# Antibody replacements against a LuxR family regulator

The target is a transcriptional regulator protein of the LuxR family.

Target sequence: MRRGDHAARAHDRRTGAMSAVTSAVTPREREIIGWMAQGKTAAEIGTILGISPITVNTHISNAKAKLGVFKETALVAAALRNGIIR

Starting antibody Fv, with heavy (HC) and light (LC) chains each numbered sequentially: VH: EVQLVESGGGLVQPGGSLRLSCAASGFTSSIDSMHWVRQAPGKGLEWVASISLFFGFTYYADSVKGRFTISADTSKNTAYLQMNSLRAEDTAVYYCARDNYRPNSGLGSVIVYWGQGTLVTVSS VL: DIQMTQSPSSLSASVGDRVTITCRASQSIDNALAWYQQKPGKAPKLLIYSASSLQSGVPSRFSGSRSGTDFTLTISSLQPEDFATYYCQQYLDSPYTFGQGTKVEIK

Predicted structure:
């Protein structure tokens, strides 16, 4: 969305998720990761944002794919390292 | 009682700058977001910018990126819109708006509260 | 970006008529859609959130529905005070785009 691409090599992981052109984390994805770092569950985040927990989980999955991680804890850690959240 | 009061609108020349303020009162949560939404004369509503009050994350419409800056001073319950490099197409009524997070409301991030609007006219 | 296409741009109707306004999202937005009413010289007022939930204090003649990416605001029996412009807005993700509006005129 606002941020640039992630230049990650896909061949030692999963080809589709790590294509040469990486989409930026969206504003909603960034907010959701911020709330995850505050210890909120998908249900709690859904209440905060006014969207369903299923939609929250979809955003989490999309963000994991964009940052090349498989676990929520890794997602938060990667977002902190890359300055996506503070 | 919940209120949003905008100020700072006026007449300005193209290329000029203007700073809008939005004083909020009656809110009990810092989880909410503050928004600026504008409406050109005779036209529809256009979302301009948002700020997440808890995180300080800012977001902008493409039409204003690089020219406008949204900010907030949570100790004063006030949001701001700094508008630089103004153009004729920025002429609009600017509304301050806010969602209202409450744990059991279901409203979440939907805008519920609106100010009265402040007119910005960009004309040579 | 998620585009919201609203139709019609205007309509005329008589008191008592059923009025239907539609918005189409350019991609899935789940139920993250709100409807607003705006009268001349006034700020918008929230009518419907989460596609179909009626905001407190809004008359029950207003209702919202969703079919996929198509969203509908219905006024079951138009009243004189319903003369206004109506907007949809998606709030799934930024930019939080509005439809272009529908002006409802009393015939």

All structures and effects on binding here are computed predictions, not measurements.

## The heavy-chain loops and their light-chain neighbours

Suppose HC Y59W + HC L107F + LC S50Y are introduced into the starting design. What happens to binding?

Result: It probably weakens, so the starting design remains the parent, the best design so far. HC W59 lacks the hydroxyl for tyrosine's hydrogen bond to the target P27 backbone, and HC S109 loses its backbone pairing with target L49. LC Y50 gains packing against target G50, apparently without compensating.

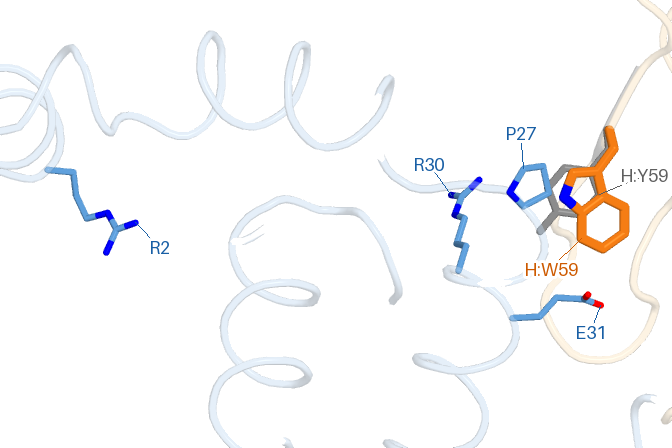
HC Y59W near target P27, R30 and E31, with the old side chain gray, the new one orange and target residues blue. Dashes in these pictures mark polar contacts in a single prediction; the text follows the consensus of the predictions, so the two can differ.

Does HC S109D + LC S94H strengthen predicted binding?

Result: No, predicted binding gets weaker. HC D109 forms a salt bridge with target R28 but sits near the negative target E31 and gives up a hydrogen bond to the target L49 backbone. Those costs may outweigh the attraction. LC H94 rests on target P27 as serine does.

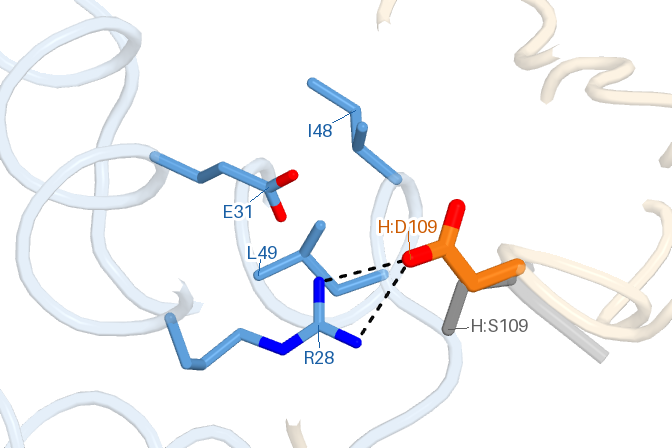
HC S109D amid target R28, E31, I48 and L49.

Does HC S52N + HC F57W make a better or a worse binder?

Result: A better one, by prediction, and it becomes the parent. HC W57 covers the same target R30, E31 and I85 as phenylalanine, perhaps more fully with its larger ring, while HC N52 only grazes target E31. Neighbouring residues lose some packing, and neither replacement can be credited alone.

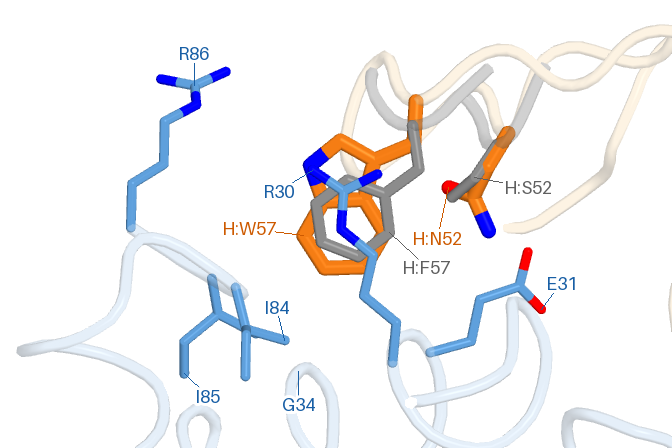
HC S52N + HC F57W beside target R30, E31, G34 and I85.

Is the HC G106K + HC L107R + LC N31D candidate predicted to be the better binder?

Result: No, it is predicted worse. HC positions 106 and 107 only skim target G50 before and after, and LC position 31 makes no lasting contact. The contacts do not explain the decline.

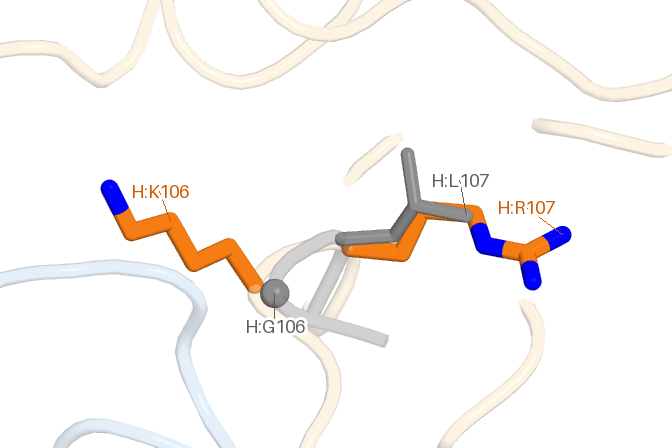
HC G106K + HC L107R, with no target residue near enough to draw.

Suppose HC G108I + LC D93Y are introduced. What happens to binding?

Result: It probably weakens greatly, and the complex cannot be modelled reliably. In the parent, LC D93 hydrogen-bonds to target T26 and the R28 backbone, while HC G108 lies beside target residues 47–50. Lost bonds, crowding or both could be responsible.

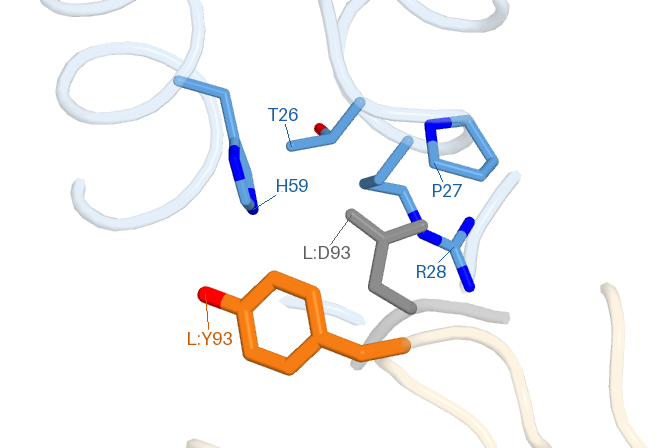
LC D93Y with target T26, P27, R28 and H59.

Does HC F55Y strengthen binding to the target?

Result: No, predicted binding gets much weaker. HC F55 lies against target G34 and W35, and tyrosine adds only a hydroxyl. This spot may lack room or a partner for a polar group, though the candidate's placement is too uncertain to tell.

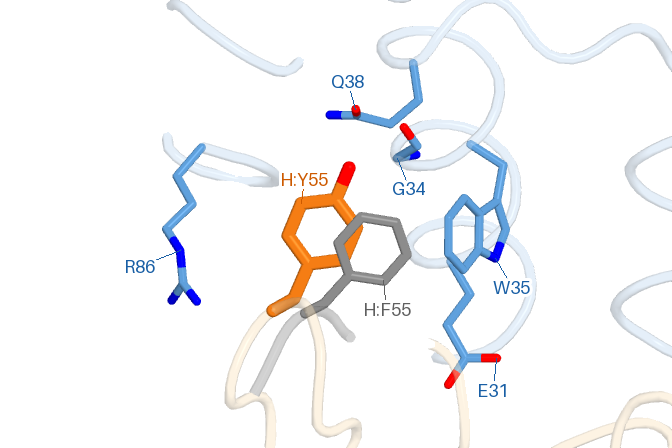
HC F55Y near target G34, W35 and Q38.

Does HC Y59I turn the parent into a better or a worse binder?

Result: A worse binder is expected. Isoleucine still meets target P27, but LC S94 no longer does. A flat aromatic ring may suit this proline better than a branched side chain.

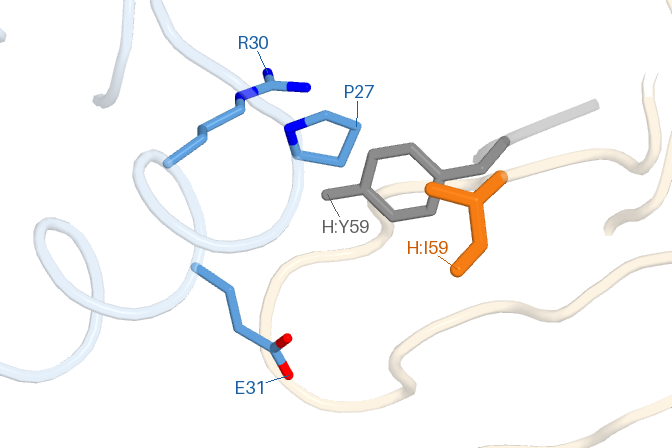
HC Y59I with target P27, R30 and E31.

## CDR-H3 and the light chain around target residues 47–59

Is HC L107R + LC D30H predicted to give the better binder?

Result: No, it is predicted far worse. LC H30 stays against target T55 but loses aspartate's hydrogen bonds to target S52 and T55. That is a plausible cost, although HC R107, which only brushes target G50, may contribute.

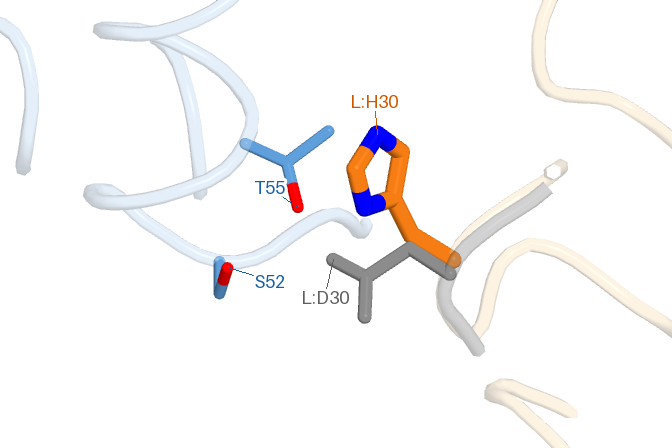
LC D30H beside target S52 and T55.

Suppose HC N104P + HC L107R + LC D30H are introduced. How does binding respond?

Result: It probably weakens, though less than in the previous candidate. LC H30 now hydrogen-bonds to target T55, while the bond to target S52 is still missing. The only sequence difference is HC P104, which hardly reaches target T47 and may soften the loss by stiffening its loop.

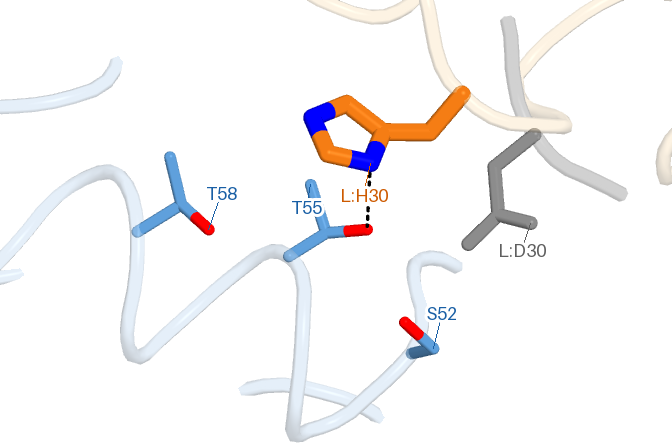
LC D30H with target S52, T55 and T58.

Does HC G108Y strengthen binding?

Result: No, modelled binding gets much weaker. Glycine lies lightly along target residues 47–50, whereas tyrosine presses on target G50, and HC Y101 loses its contact with target T47. The loop may need glycine's small size or flexibility here.

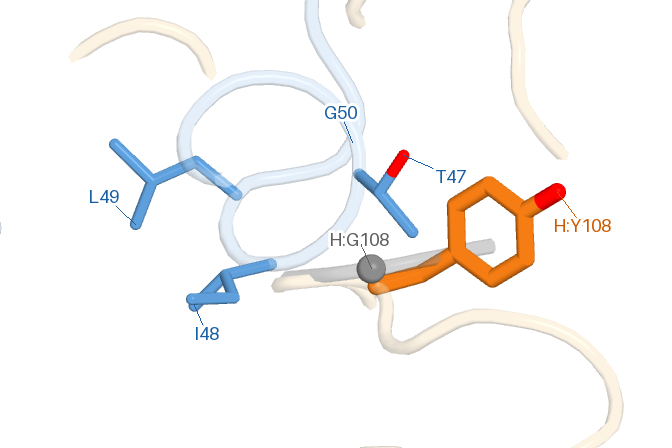
HC G108Y beside target T47, I48, L49 and G50.

Does HC N104P + LC N31D + LC L92Y make a better or a worse binder?

Result: A better binder is predicted, and all three replacements pass into the new parent. LC Y92 keeps leucine's backbone bond to target R28 and its packing on target H59, adding a backbone bond to H59 and contact with target T55. HC P104 and LC D31 make little or no contact, so the ring is the most visible explanation, but its effect is not isolated.

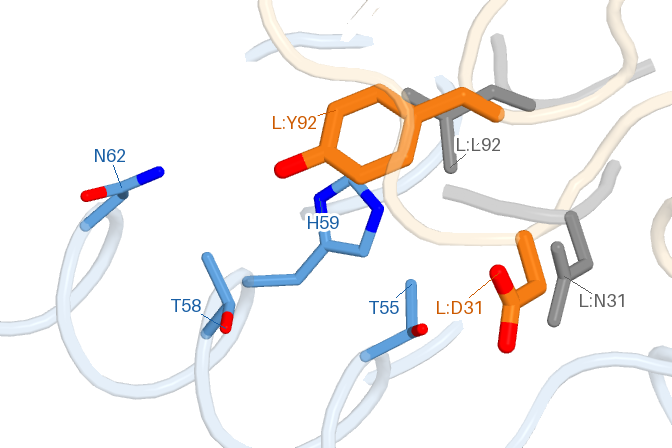
LC N31D + LC L92Y with target T55, T58, H59 and N62.

Is the HC I31L + HC Y101F + LC D30S candidate predicted to be the better binder?

Result: No, it is predicted far worse. HC L31 still meets target W35, HC F101 still meets target T47 and I48, and LC S30 still hydrogen-bonds to target T55. These contacts leave the drop unexplained, though the missing charge or tyrosine hydroxyl could matter.

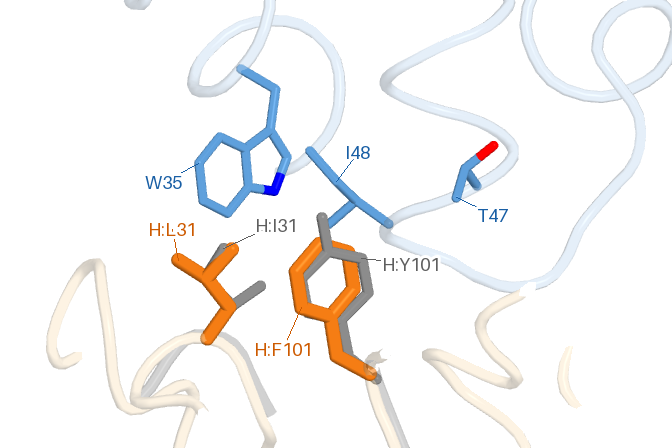
HC I31L + HC Y101F near target W35, T47 and I48.

## CDR-L3 and target residues 26–28

Suppose HC Y59R + LC D93N are introduced. What happens to binding?

Result: It likely weakens sharply, with no dependable binding arrangement. Arginine replaces a ring that rests on target P27 and E31, and asparagine removes a negative charge beside target R28. Both make the binder more positive near target arginines, which may be unfavorable.

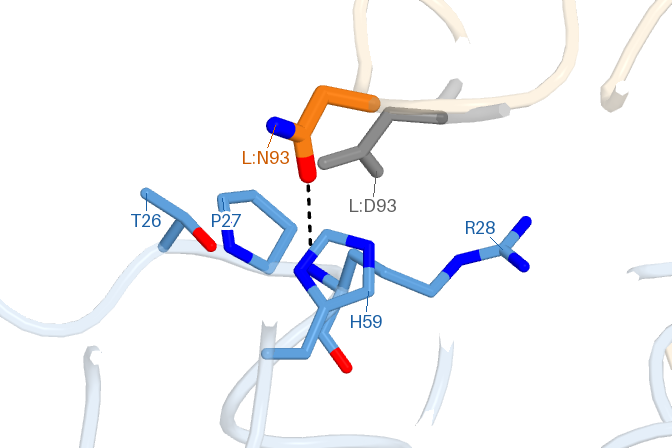
LC D93N beside target T26, P27, R28 and H59.

Does LC D30F + LC D93S + LC Y96D strengthen binding?

Result: No, predicted binding gets much weaker. LC F30 lies against target T55 and T58 without aspartate's hydrogen bond, LC S93 loses the bonds to target T26 and R28, and LC D96 scarcely reaches R28. New CDR-H3 backbone bonds to target T47 and I48 apparently cannot make up the difference.

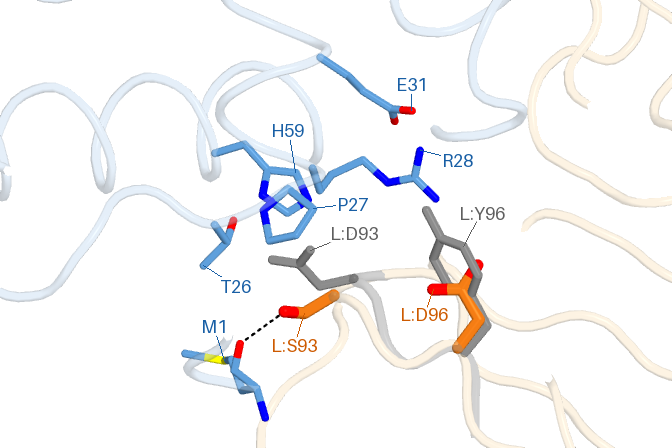
LC D93S + LC Y96D with target T26, R28 and E31.

Does HC Y101L + LC Y92S + LC D93Q make a better or a worse binder?

Result: A far worse one is predicted, and its position on the target is unresolved. The replacements remove rings from target T47, I48, T55 and H59 and change the aspartate bonded to target T26 and R28. Their separate costs are unknown.

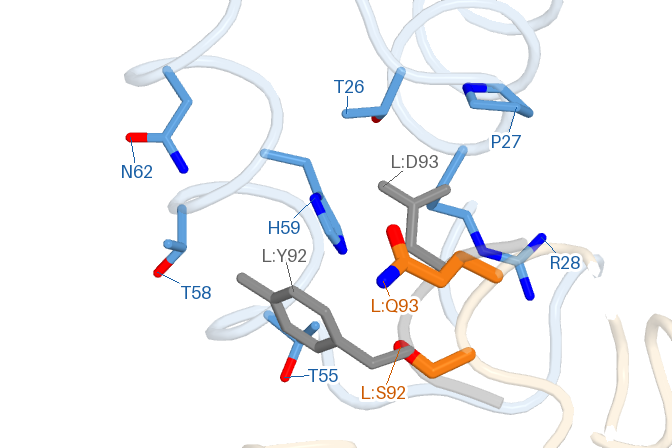
LC Y92S + LC D93Q near target T26, R28, T55 and H59.

## The CDR-H3 tip and CDR-L1

Is HC L107F + LC D30N predicted to give the better binder?

Result: No, it is predicted worse. HC F107 settles against target T47, LC N30 hydrogen-bonds to target T58 as well as T55, and HC G108 gains backbone bonds. Added contacts do not account for a decline, but losing the charge of LC D30 might.

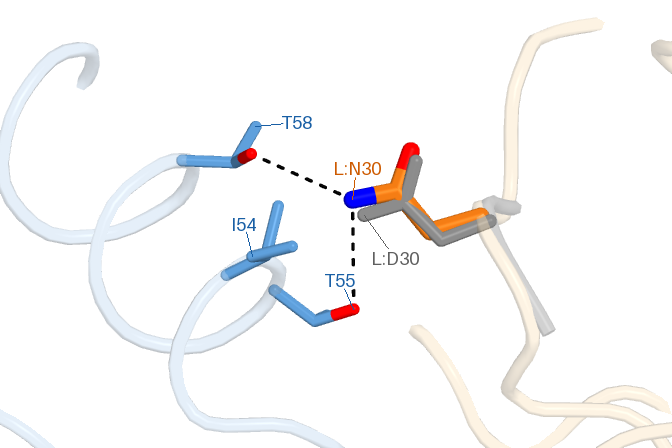
LC D30N with target I54, T55 and T58.

Suppose HC P103S is introduced. What happens to binding?

Result: It likely improves, and this candidate becomes the parent. Proline makes no lasting contact, and serine only grazes target T47. However, HC Y101 trades its packing on T47 for hydrogen bonds to target E31 and W35, and lies against W35 as HC I31 lets go. Removing proline plausibly frees the loop to reseat this tyrosine.

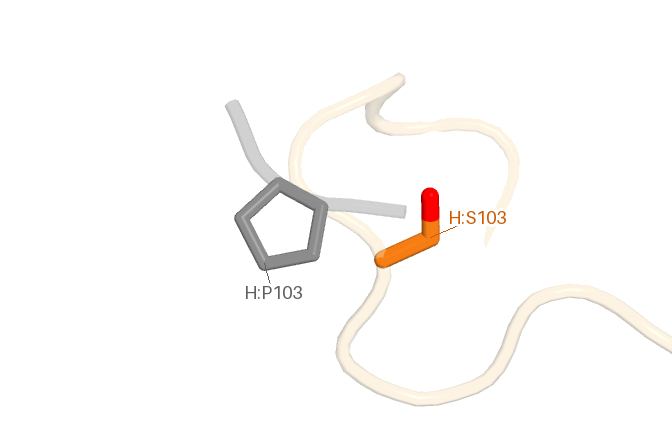
HC P103S, with the old binder laid onto the new pose and no target residue near enough to draw.

Does HC G106K + HC L107R strengthen this parent's binding?

Result: No, predicted binding gets much weaker. Neither new side chain makes more than glancing contact. HC N52 loses its hydrogen bond to target E31, and HC Y101 loses those to target E31 and W35. The long, positive side chains may disturb the loop's shape.

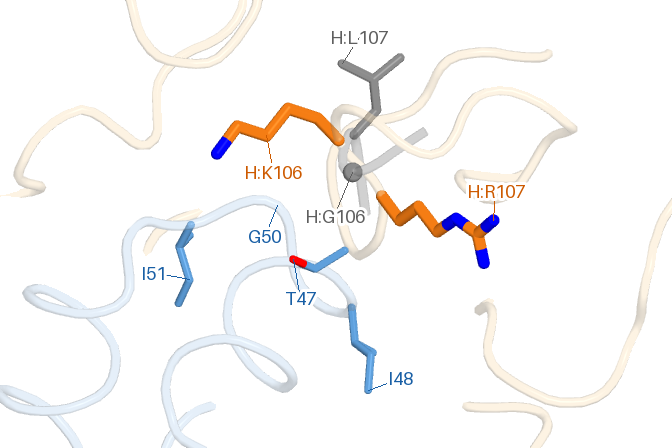
HC G106K + HC L107R near target T47, I48, G50 and I51.

## The whole interface

The best design carries HC S52N + HC F57W + HC P103S + HC N104P + LC N31D + LC L92Y and is predicted to bind far better than the start.

Its sequence: VH: EVQLVESGGGLVQPGGSLRLSCAASGFTSSIDSMHWVRQAPGKGLEWVASINLFFGWTYYADSVKGRFTISADTSKNTAYLQMNSLRAEDTAVYYCARDNYRSPSGLGSVIVYWGQGTLVTVSS VL: DIQMTQSPSSLSASVGDRVTITCRASQSIDDALAWYQQKPGKAPKLLIYSASSLQSGVPSRFSGSRSGTDFTLTISSLQPEDFATYYCQQYYDSPYTFGQGTKVEIK

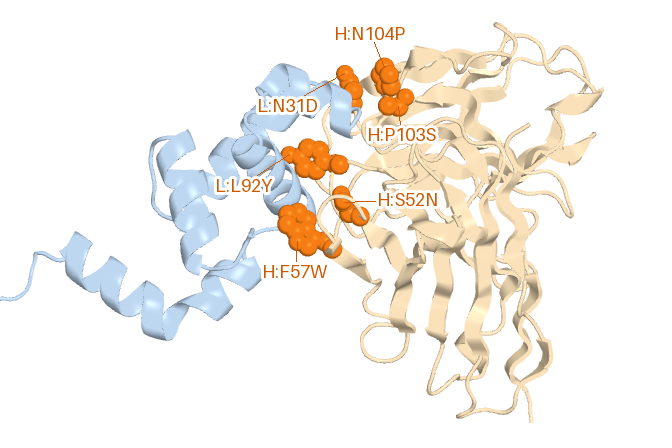
The final complex, with the target pale blue, the binder pale orange and side chains that differ from the start as orange spheres.

The predictions favor aromatic side chains along the target helix from P27 to Q38: HC Y59 on P27, HC W57 on R30 and E31, and HC F54 and F55 around W35. HC N52 and Y101 supply neutral hydrogen-bond partners for target E31, and HC Y101 also bonds to target W35.

Target R28 is held by HC S109, LC D93 and the backbones of LC Y91 and Y92, with the LC Y92 ring covering target T55 and H59. Aspartate appears preferred at LC positions 30 and 93, since every candidate replacing either fares worse, although always alongside other replacements. In CDR-H3, whose backbone pairs with target I48 and L49, the predictions favor HC S103 and G108.

They disfavor a hydroxyl on HC F55, isoleucine at HC position 59 and bulk at HC position 108. With less certainty, because the replacements come in groups, they also argue against aspartate at HC position 109 and positive charge at HC positions 106 and 107.